An isoleucine on a β-strand, beside the face of a helix, lies at the centre of this binding site on the small ribosomal subunit protein bS6m from Saccharomycetales. The binder is a nanobody of 125 residues. All structures and binding outcomes here are computed predictions, with no experimental measurement behind them.

Target sequence: MLYELVAIARVTNPSVVTTEAKAVASTIGKLIIQNRGVVRQIKSIRVGNLPKVMTKDQEQHFQGCKFMMLFDSSTGVQSEILRTLKADPRVIRSMITKVTDKRLAAESSLDKSSK

Starting nanobody sequence: QVQLQESGGGLVQPGGSLRLSCAASGFTFSNYDISWVRQAPGEGREWVSYIFHDDGTIYYADSVKGRFTIARDNVKNTLYLLMDSLKSDDTAVYYCARMSWDEEDFDDDGDLVVWGQGTQVTVSS

Structure prediction before any mutation:
């Protein structure tokens, strides 16, 4: 199945704002590969001040690095990845969404609607 | 300009052989994890071989072990996938992918994973 991960990593050193995000992405990527999954894409989305103060594990964060990973895995591996992210103190927020064939089906419906 | 280009796919009979090529431009393989990945119709992608840059260890998926082999030509900056004893289950689009876990490649301007366009392999009797 194809999944999209979006996460916000903490920033502990303002001079190297992507360091924690890279470390998290490496940890998750290795879990995916070790469990026969495929990493399709890893990108940073936005770095800087958070739109509001976010709390994780009784610690407040004012800056973050938002990034995404697109990957193939089983449902069980995806669940393990989410548990790993939720437990990681470097990760302020995390979400995994299934990328479904509905996007392809919706595109096909648009093609048909031109009549 | 980092690019990967696969070639060498085609139609073969079961038990046949193919050699896929992955030509790299804009980088050399030595500092990157490299994989051959396939996608059968209606399925997710799965790696068939993976090279870790840290120690150069090469892994094969159990479904292809003993049948597929990686070979490298550093002069041509090209990676090969030698496929023997092909089965109908090997029918897929085959991609090569480069992955970087380090450095400034993680910024907004770059993708940590670079893909080729893929090459079709069809095994049909």
């Amino acid at each position: 199945m194809l999944y999209e991960l979006v996460a916000i990593a903490r920033v502990t050193n303002p001079s190297v704002v992507t360091t924690e995000a890279k470390a998290v992405a490496s940890t998750i990527g290795k879990l995916i590969i070790q469990n026969r999954g495929v990493v399709r894409q890893i990108k940073s989305i936005r770095v800087g001040n958070l739109p509001k103060v976010m709390t994780k594990d009784q610690e407040q964060h004012f800056q973050g690095c938002k990034f995404m990973m697109l990957f193939d895995s089983s449902t069980g591996v995806q669940s393990e990845i989410l548990r790993t992210l939720k437990a990681d103190p470097r990760v302020i927020r995390s979400m995994i969404t299934k990328v479904t064939d509905k996007r392809l089906a919706a595109e096909s419906s648009l093609d048909k609607s031109s009549k | 300009q980092v690019q990967l280009q696969e070639s060498g796919g085609g139609l073969v009979q079961p038990g046949g052989s193919l050699r896929l090529s992955c030509a790299a431009s804009g980088f050399t393989f030595s500092n990157y994890d490299i994989s051959w990945v396939r996608q059968a119709p209606g399925e997710g992608r799965e790696w068939v071989s993976y090279i870790f840059h840290d120690d150069g260890t090469i892994y094969y998926a159990d479904s292809v072990k003993g049948r597929f082999t990686i070979a490298r030509d550093n002069v041509k900056n090209t990676l090969y996938l030698l496929m023997d004893s092909l089965k109908s289950d090997d029918t897929a689009v085959y991609y090569c992918a480069r992955m970087s876990w380090d450095e400034e490649d993680f910024d907004d301007d770059g993708d940590l994973v670079v893909w080729g366009q893929g090459t079709q392999v069809t095994v049909s009797s």

Residues are numbered sequentially along each chain, not by an antibody scheme, and all mutations are in the nanobody. The central isoleucine is target I42, in the strand running from V38 to S44, and the adjacent helix presents residues from T18 to I33. In the starting design, CDR3 spans both elements, while framework residues V37, R45, W47 and W115 gather around target V38. Each variant is built on and compared with the running best, initially the starting design.

Variant 1 changes E to D at position 103 and F to I at position 106, both in CDR3. E103 makes a backbone hydrogen bond to target K22. F106 makes one to target S44 and rests against T18, A21, K22, I42, S44 and F67. Here is what the pair does in the model: it sharply lowers affinity. No reliable bound arrangement emerges. Losing a ring that bridges helix and strand is a plausible cause, but the two mutations cannot be separated.

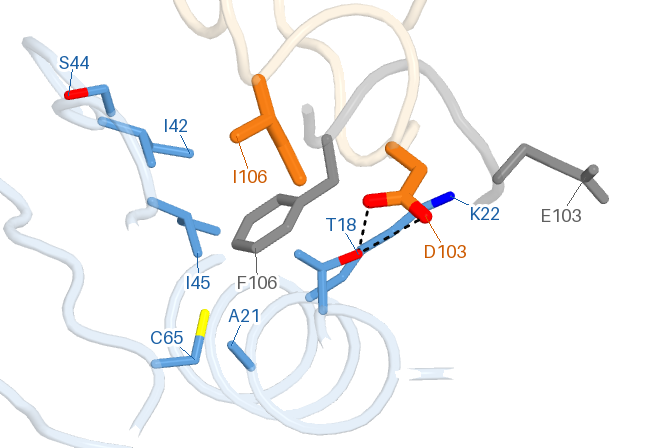
E to D at position 103 and F to I at position 106 near target T18, K22, I42 and S44, with old side chains gray, new ones orange and target residues blue. Only one of the repeated predictions is pictured each time, with dashes for its possible hydrogen bonds; only those that persist from model to model count as bonds in the text.

Variant 2 changes F to L at position 52 in CDR2, where the ring only grazes target I33. The bottom line is much poorer predicted binding. The nanobody can no longer be placed with confidence. So light a contact does not explain the loss, although the ring may support neighbouring binder residues.

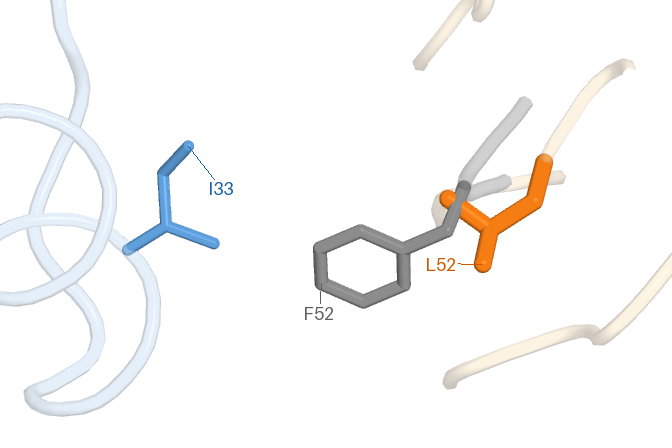
F to L at position 52 beside target I33, overlaid on the earlier pose.

Variant 3 changes W to Y at position 101 and L to V at position 112. In CDR3, W101 lies against target A25, S26, G29 and I42, while L112 contacts target I42 and pairs with it backbone to backbone. Applied to this binder, the mutations are predicted to be strongly detrimental. The complex is too uncertain to assign contacts. Both side chains shrink, so either could leave target I42 poorly covered.

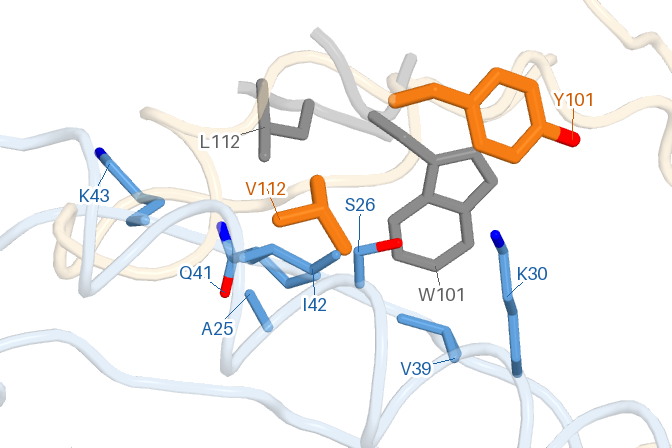
W to Y at position 101 and L to V at position 112 near target A25, S26 and I42, overlaid on the earlier pose.

Variant 4 changes only W to Y at position 101, replacing the indole that lies across the target helix and reaches I42. Its modelled effect is a steep fall in affinity. Again no dependable complex forms, so this mutation suffices for a large loss. Aromatic character alone appears inadequate, probably because small target residues such as A25 and G29 leave a flat surface better covered by two fused rings.

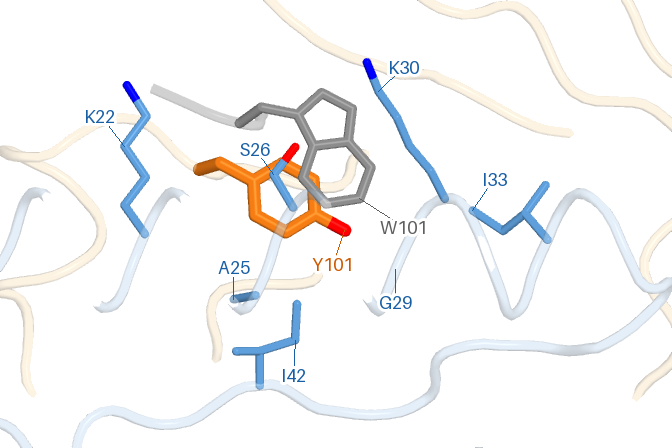
W to Y at position 101 with target A25, S26, G29 and I42.

Variant 5 changes E to Y at position 103, whose backbone hydrogen bonds to target K22. The net prediction is far poorer binding. The docking becomes uncertain. Tyrosine could in principle keep a backbone bond, which suggests that the side chain matters too, perhaps as a flexible acid near the lysine.

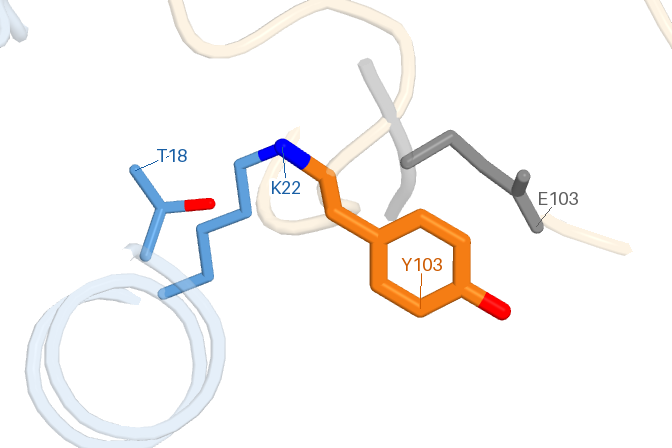
E to Y at position 103 with target T18 and K22.

Variant 6 changes F to A at position 52 and W to N at position 101. The former ring brushes target I33, and the latter covers A25, S26, G29 and I42. Together, the mutations are predicted to be highly damaging to binding. No trustworthy pose remains, consistent with the single mutations that place smaller side chains at these positions.

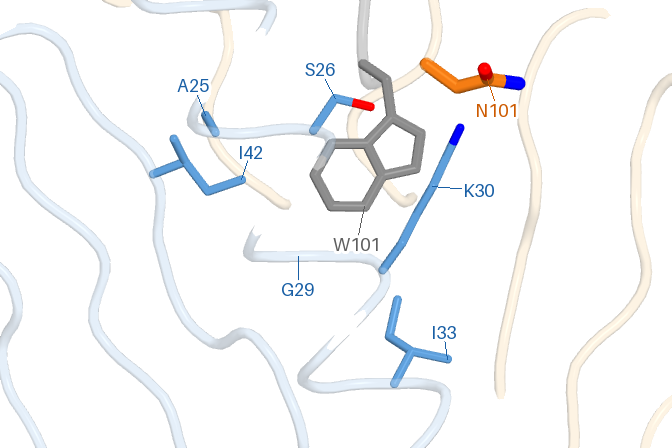
W to N at position 101 near target A25, G29 and I42, overlaid on the earlier pose.

Variant 7 changes D to S at position 102 and G to I at position 110, both in CDR3. D102 has marginal contact with target K22, and G110 has no consistent partner. Here is what the pair does: it raises predicted affinity, and the variant becomes the running best. Neither new residue adds a contact. Binder E103 now leans on target K22, while the F106 bond to target S44, the L112 bond to target I42 and the D111 contact with target K43 disappear. These shifts do not explain the gain, which might reflect loop shape or reduced negative charge.

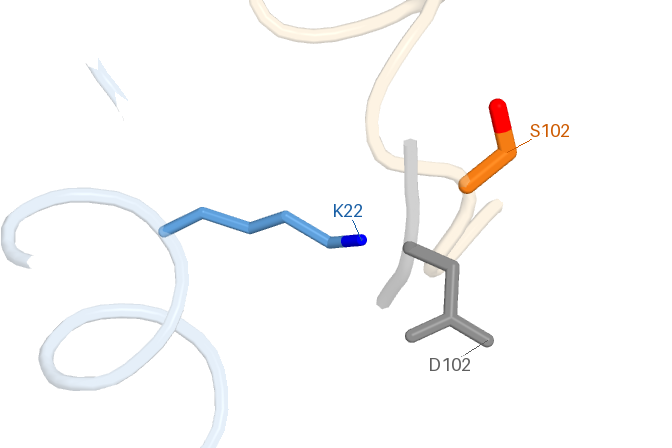
D to S at position 102 beside target K22.

Variant 8 changes D to N at position 111 and V to M at position 113, late in CDR3. D111 currently has no stable contact, whereas V113 sits against target R40 and Q41. The bottom line is much weaker modelled binding. The binding mode is left undefined. A long methionine may fit poorly against the strand, though the lost charge could also contribute.

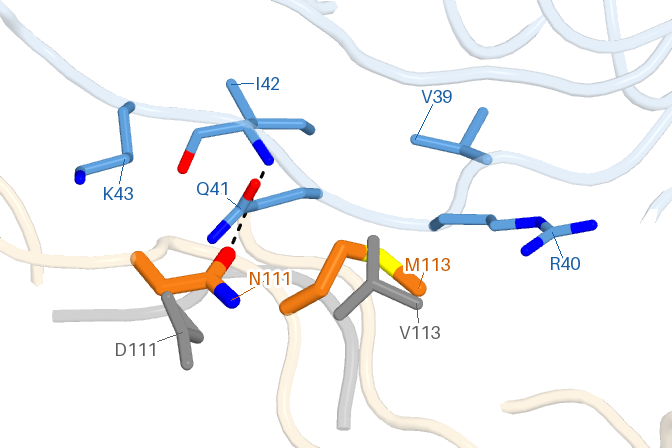
D to N at position 111 and V to M at position 113 with target R40, Q41, I42 and K43.

Variant 9 changes L to W at position 112 and V to W at position 113. L112 touches target I42, and V113 touches target R40 and Q41. Applied to the running best, the pair is predicted to be very unfavourable for binding. No credible complex results. Two bulky indoles may keep this segment from lying close along the target strand.

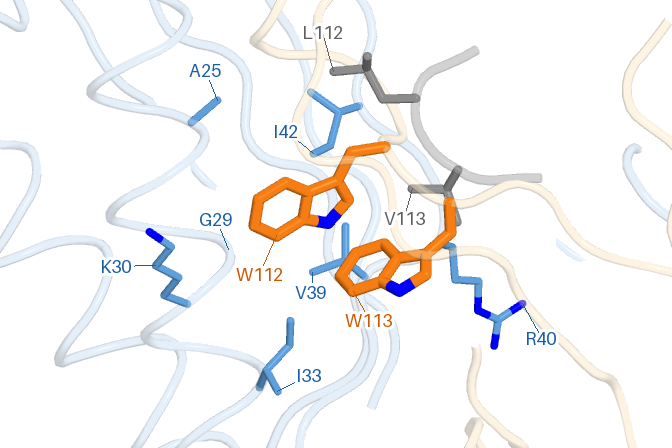
L to W at position 112 and V to W at position 113 near target I33, V39, R40 and I42, overlaid on the earlier pose.

Variant 10 changes M to F at position 99, at the base of CDR3, where methionine meets target V39. Its computed effect is a large drop in affinity. The nanobody finds no well-supported placement, suggesting that a rigid ring is the wrong shape for this space.

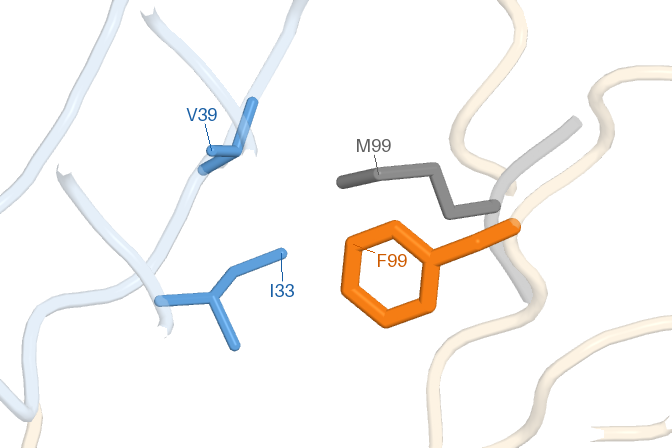
M to F at position 99 near target I33 and V39, overlaid on the earlier pose.

Variant 11 changes M to I at position 99, replacing the same neighbour of target V39. The net prediction is improved binding, and the mutation is carried forward. I99 only skims target I33, V39 and I42. Elsewhere, binder D54 gains a salt bridge with target K30, F106 reaches target K43, and D107 makes a backbone hydrogen bond to target S44. A compact, branched side chain may let the surrounding loops settle better than methionine or phenylalanine does.

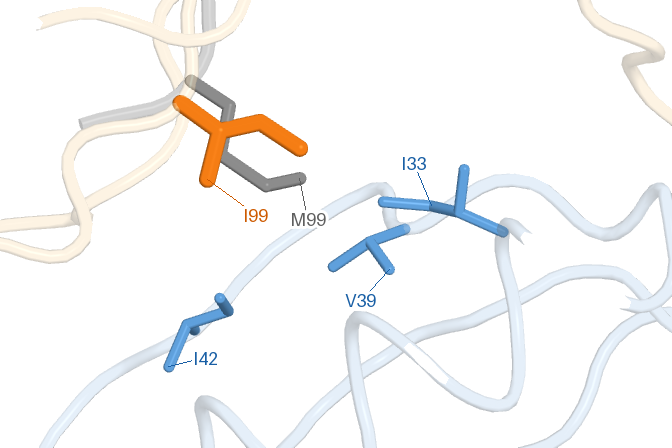
M to I at position 99 with target I33, V39 and I42.

Variant 12 changes D to G at position 109, a CDR3 residue without a persistent target contact. In this binder, the mutation is predicted to benefit binding, and it joins the running best. G109 makes a backbone hydrogen bond to target S44, replacing those from binder D107 and D108. Glycine probably permits a turn that is less accessible to aspartate.

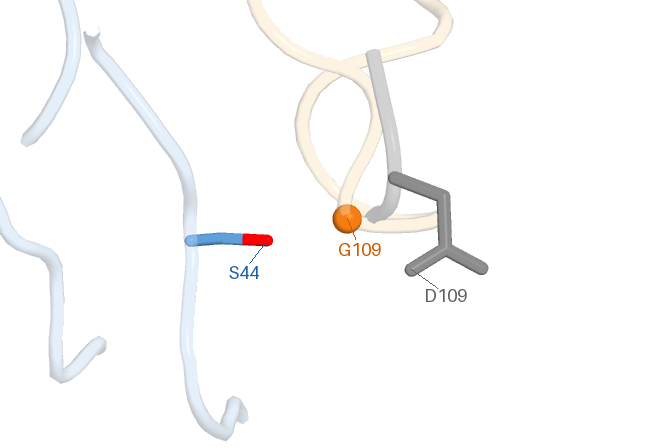
D to G at position 109 beside target S44.

Variant 13 changes W to A at position 101 and V to E at position 113. W101 covers target A25, S26 and I42, and V113 lies along target R40, Q41 and I42. Here is what the pair does in the model: it greatly reduces affinity. No reliable interface remains. Removing the indole and putting a charge in place of a packed valine could each be costly.

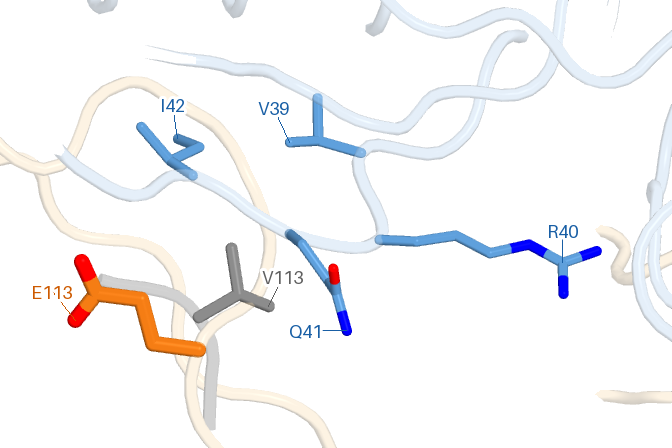
V to E at position 113 near target R40, Q41 and I42, overlaid on the earlier pose.

Variant 14 changes W to A at position 101 and I to Y at position 110. W101 has the same partners, while I110 lightly brushes target I42 and K43. The bottom line is far poorer expected binding. The pose is again doubtful. The result fits the other replacements of W101 and says little about tyrosine at position 110 by itself.

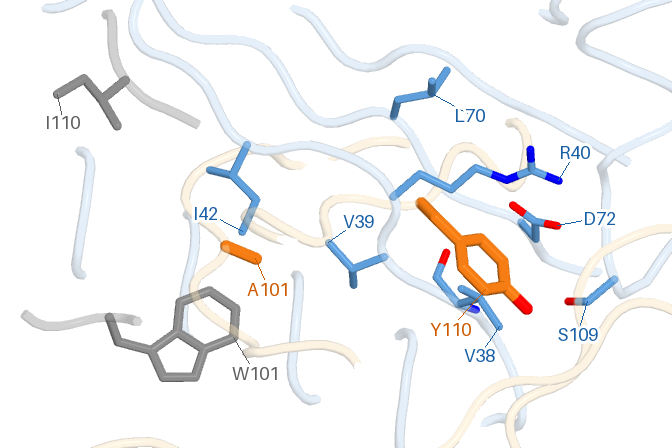
W to A at position 101 and I to Y at position 110 with target V38, R40 and I42, overlaid on the earlier pose.

Variant 15 changes D to E at position 107 and D to S at position 108. Within CDR3, D107 just reaches target T18 and S44, and D108 has no regular partner. Applied together, the mutations are predicted to be beneficial for binding, and both are retained. E107 now rests on target T18, while S108 remains without a steady contact. The longer reach of glutamate may help, as may removing an adjacent charge, but neither effect is isolated.

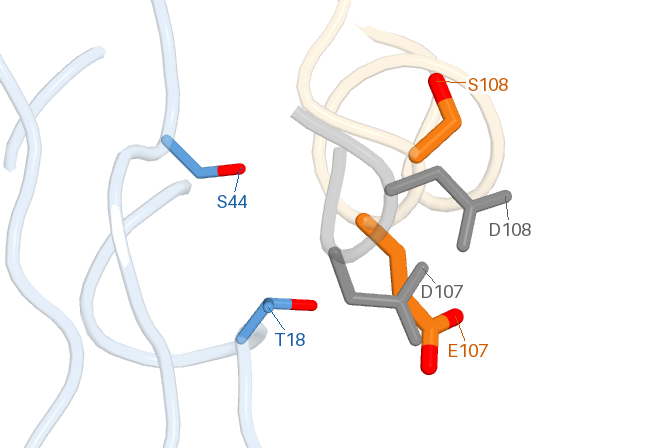
D to E at position 107 and D to S at position 108 with target T18 and S44.

Variant 16 changes F to N at position 106. F106 nestles among target T18, A21, K22, S44 and F67, with a backbone hydrogen bond to S44. The modelled effect is a severe loss of affinity. No convincing bound state is obtained, most likely because a small polar amide cannot fill the space between helix and sheet as the ring does.

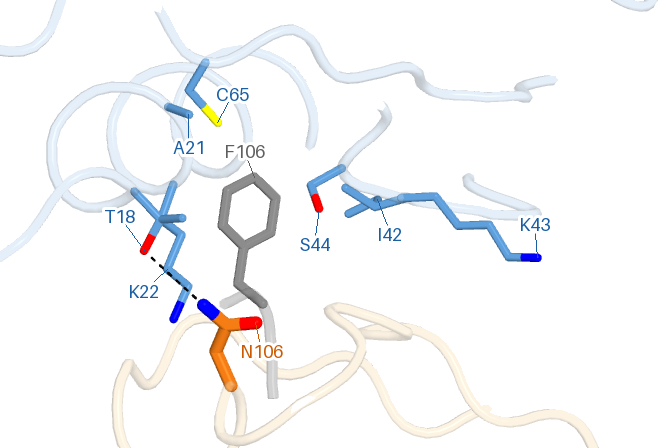
F to N at position 106 with target T18, A21, K22 and S44.

Variant 17 changes S to W at position 102, where serine makes only glancing contact with target K22. The net prediction is poorer binding. W102 engages that lysine no more closely. The backbone hydrogen bond to target K22 passes from binder W101 to E103, and F106 trades target A21 for I42 and K43. The added bulk seems to shift the loop without providing useful contact of its own.

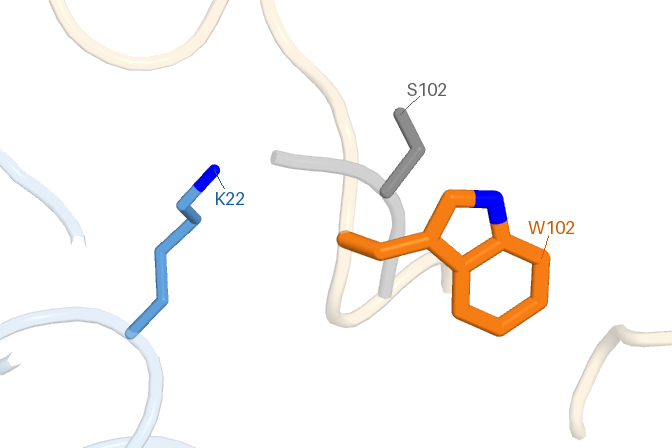
S to W at position 102 beside target K22.

Variant 18 changes F to V at position 52 and F to E at position 106. F52 by now rests against target I33, and F106 contacts target T18, A21, K22, S44 and F67. In this binder, the pair is predicted to be strongly detrimental to binding. The partners have no dependable arrangement. Both rings are sensitive to replacement on their own, and burying a carboxylate could add a further penalty.

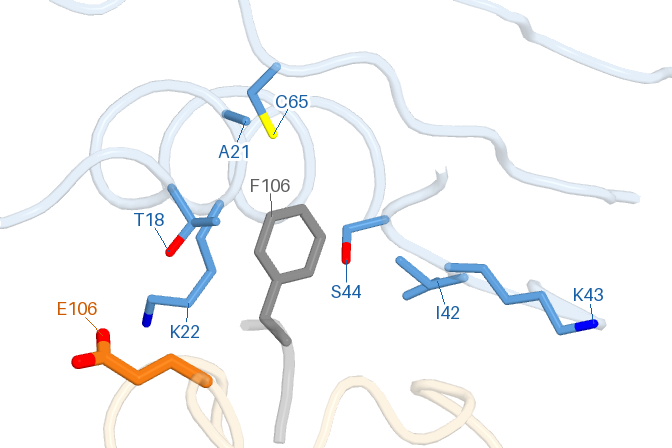
F to E at position 106 near target T18, A21, K22 and S44, overlaid on the earlier pose.

Variant 19 changes E to D at position 103 and D to N at position 111. E103 leans on target K22, while binder D111 now contacts target Q41 and K43 and hydrogen bonds to the I42 backbone. Here is what the pair does: it greatly lowers predicted affinity. Yet D103 forms a salt bridge with target K22 and N111 keeps the same partners, so the contacts do not explain the result. A shorter acid at position 103 or lost charge near target K43 might be responsible.

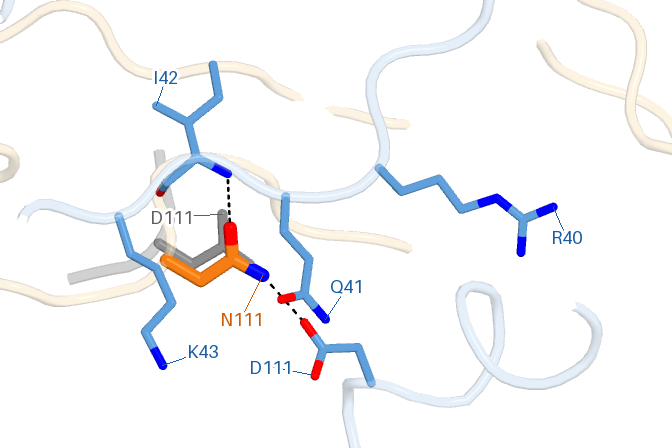
D to N at binder position 111 with target Q41, I42 and K43.

The best design overall is variant 15, which has a confidently modelled interface and is predicted to bind far better than the start. It carries I99, S102, E107, S108, G109 and I110, all in CDR3.

Final nanobody sequence: QVQLQESGGGLVQPGGSLRLSCAASGFTFSNYDISWVRQAPGEGREWVSYIFHDDGTIYYADSVKGRFTIARDNVKNTLYLLMDSLKSDDTAVYYCARISWSEEDFESGIDLVVWGQGTQVTVSS

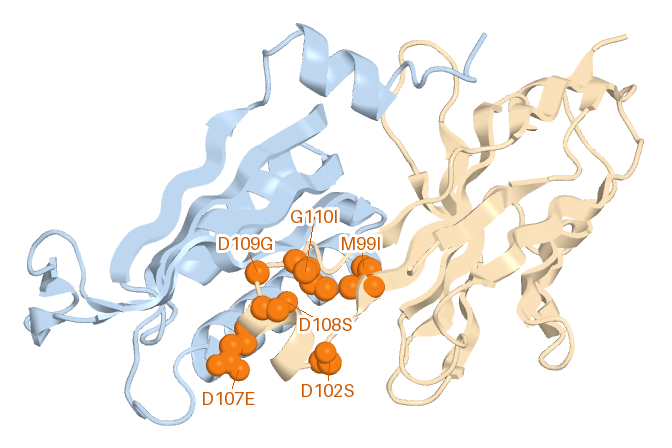
The final complex, with the target pale blue, the nanobody pale orange and side chains that differ from the start as orange spheres.

For this target, the predictions favour a binder that lays aromatic rings against the helix: W101 over target A25 and S26 and reaching I42, F106 between the helix and target S44 and F67, and F52 beside target I33. Binder E103 supplies a long acidic side chain next to target K22. Along target R40 to K43, the preferred design has acidic D111, aliphatic L112 and compact V113, with hydrogen bonds to the I42 backbone, although these binder positions are mutated only in pairs. Framework V37, R45, W47 and W115 cover the area around target V38, and binder D62 forms a salt bridge with target R36, but none of these is varied.

Around those anchors, the predictions favour isoleucine at position 99, glycine at position 109 and a less acidic CDR3, with S102 and I110 supported as one pair and E107 and S108 as another. They disfavour smaller or polar replacements for the three aromatic anchors, rings at positions 99, 102 and 103, and the combinations that add bulk or charge at position 113.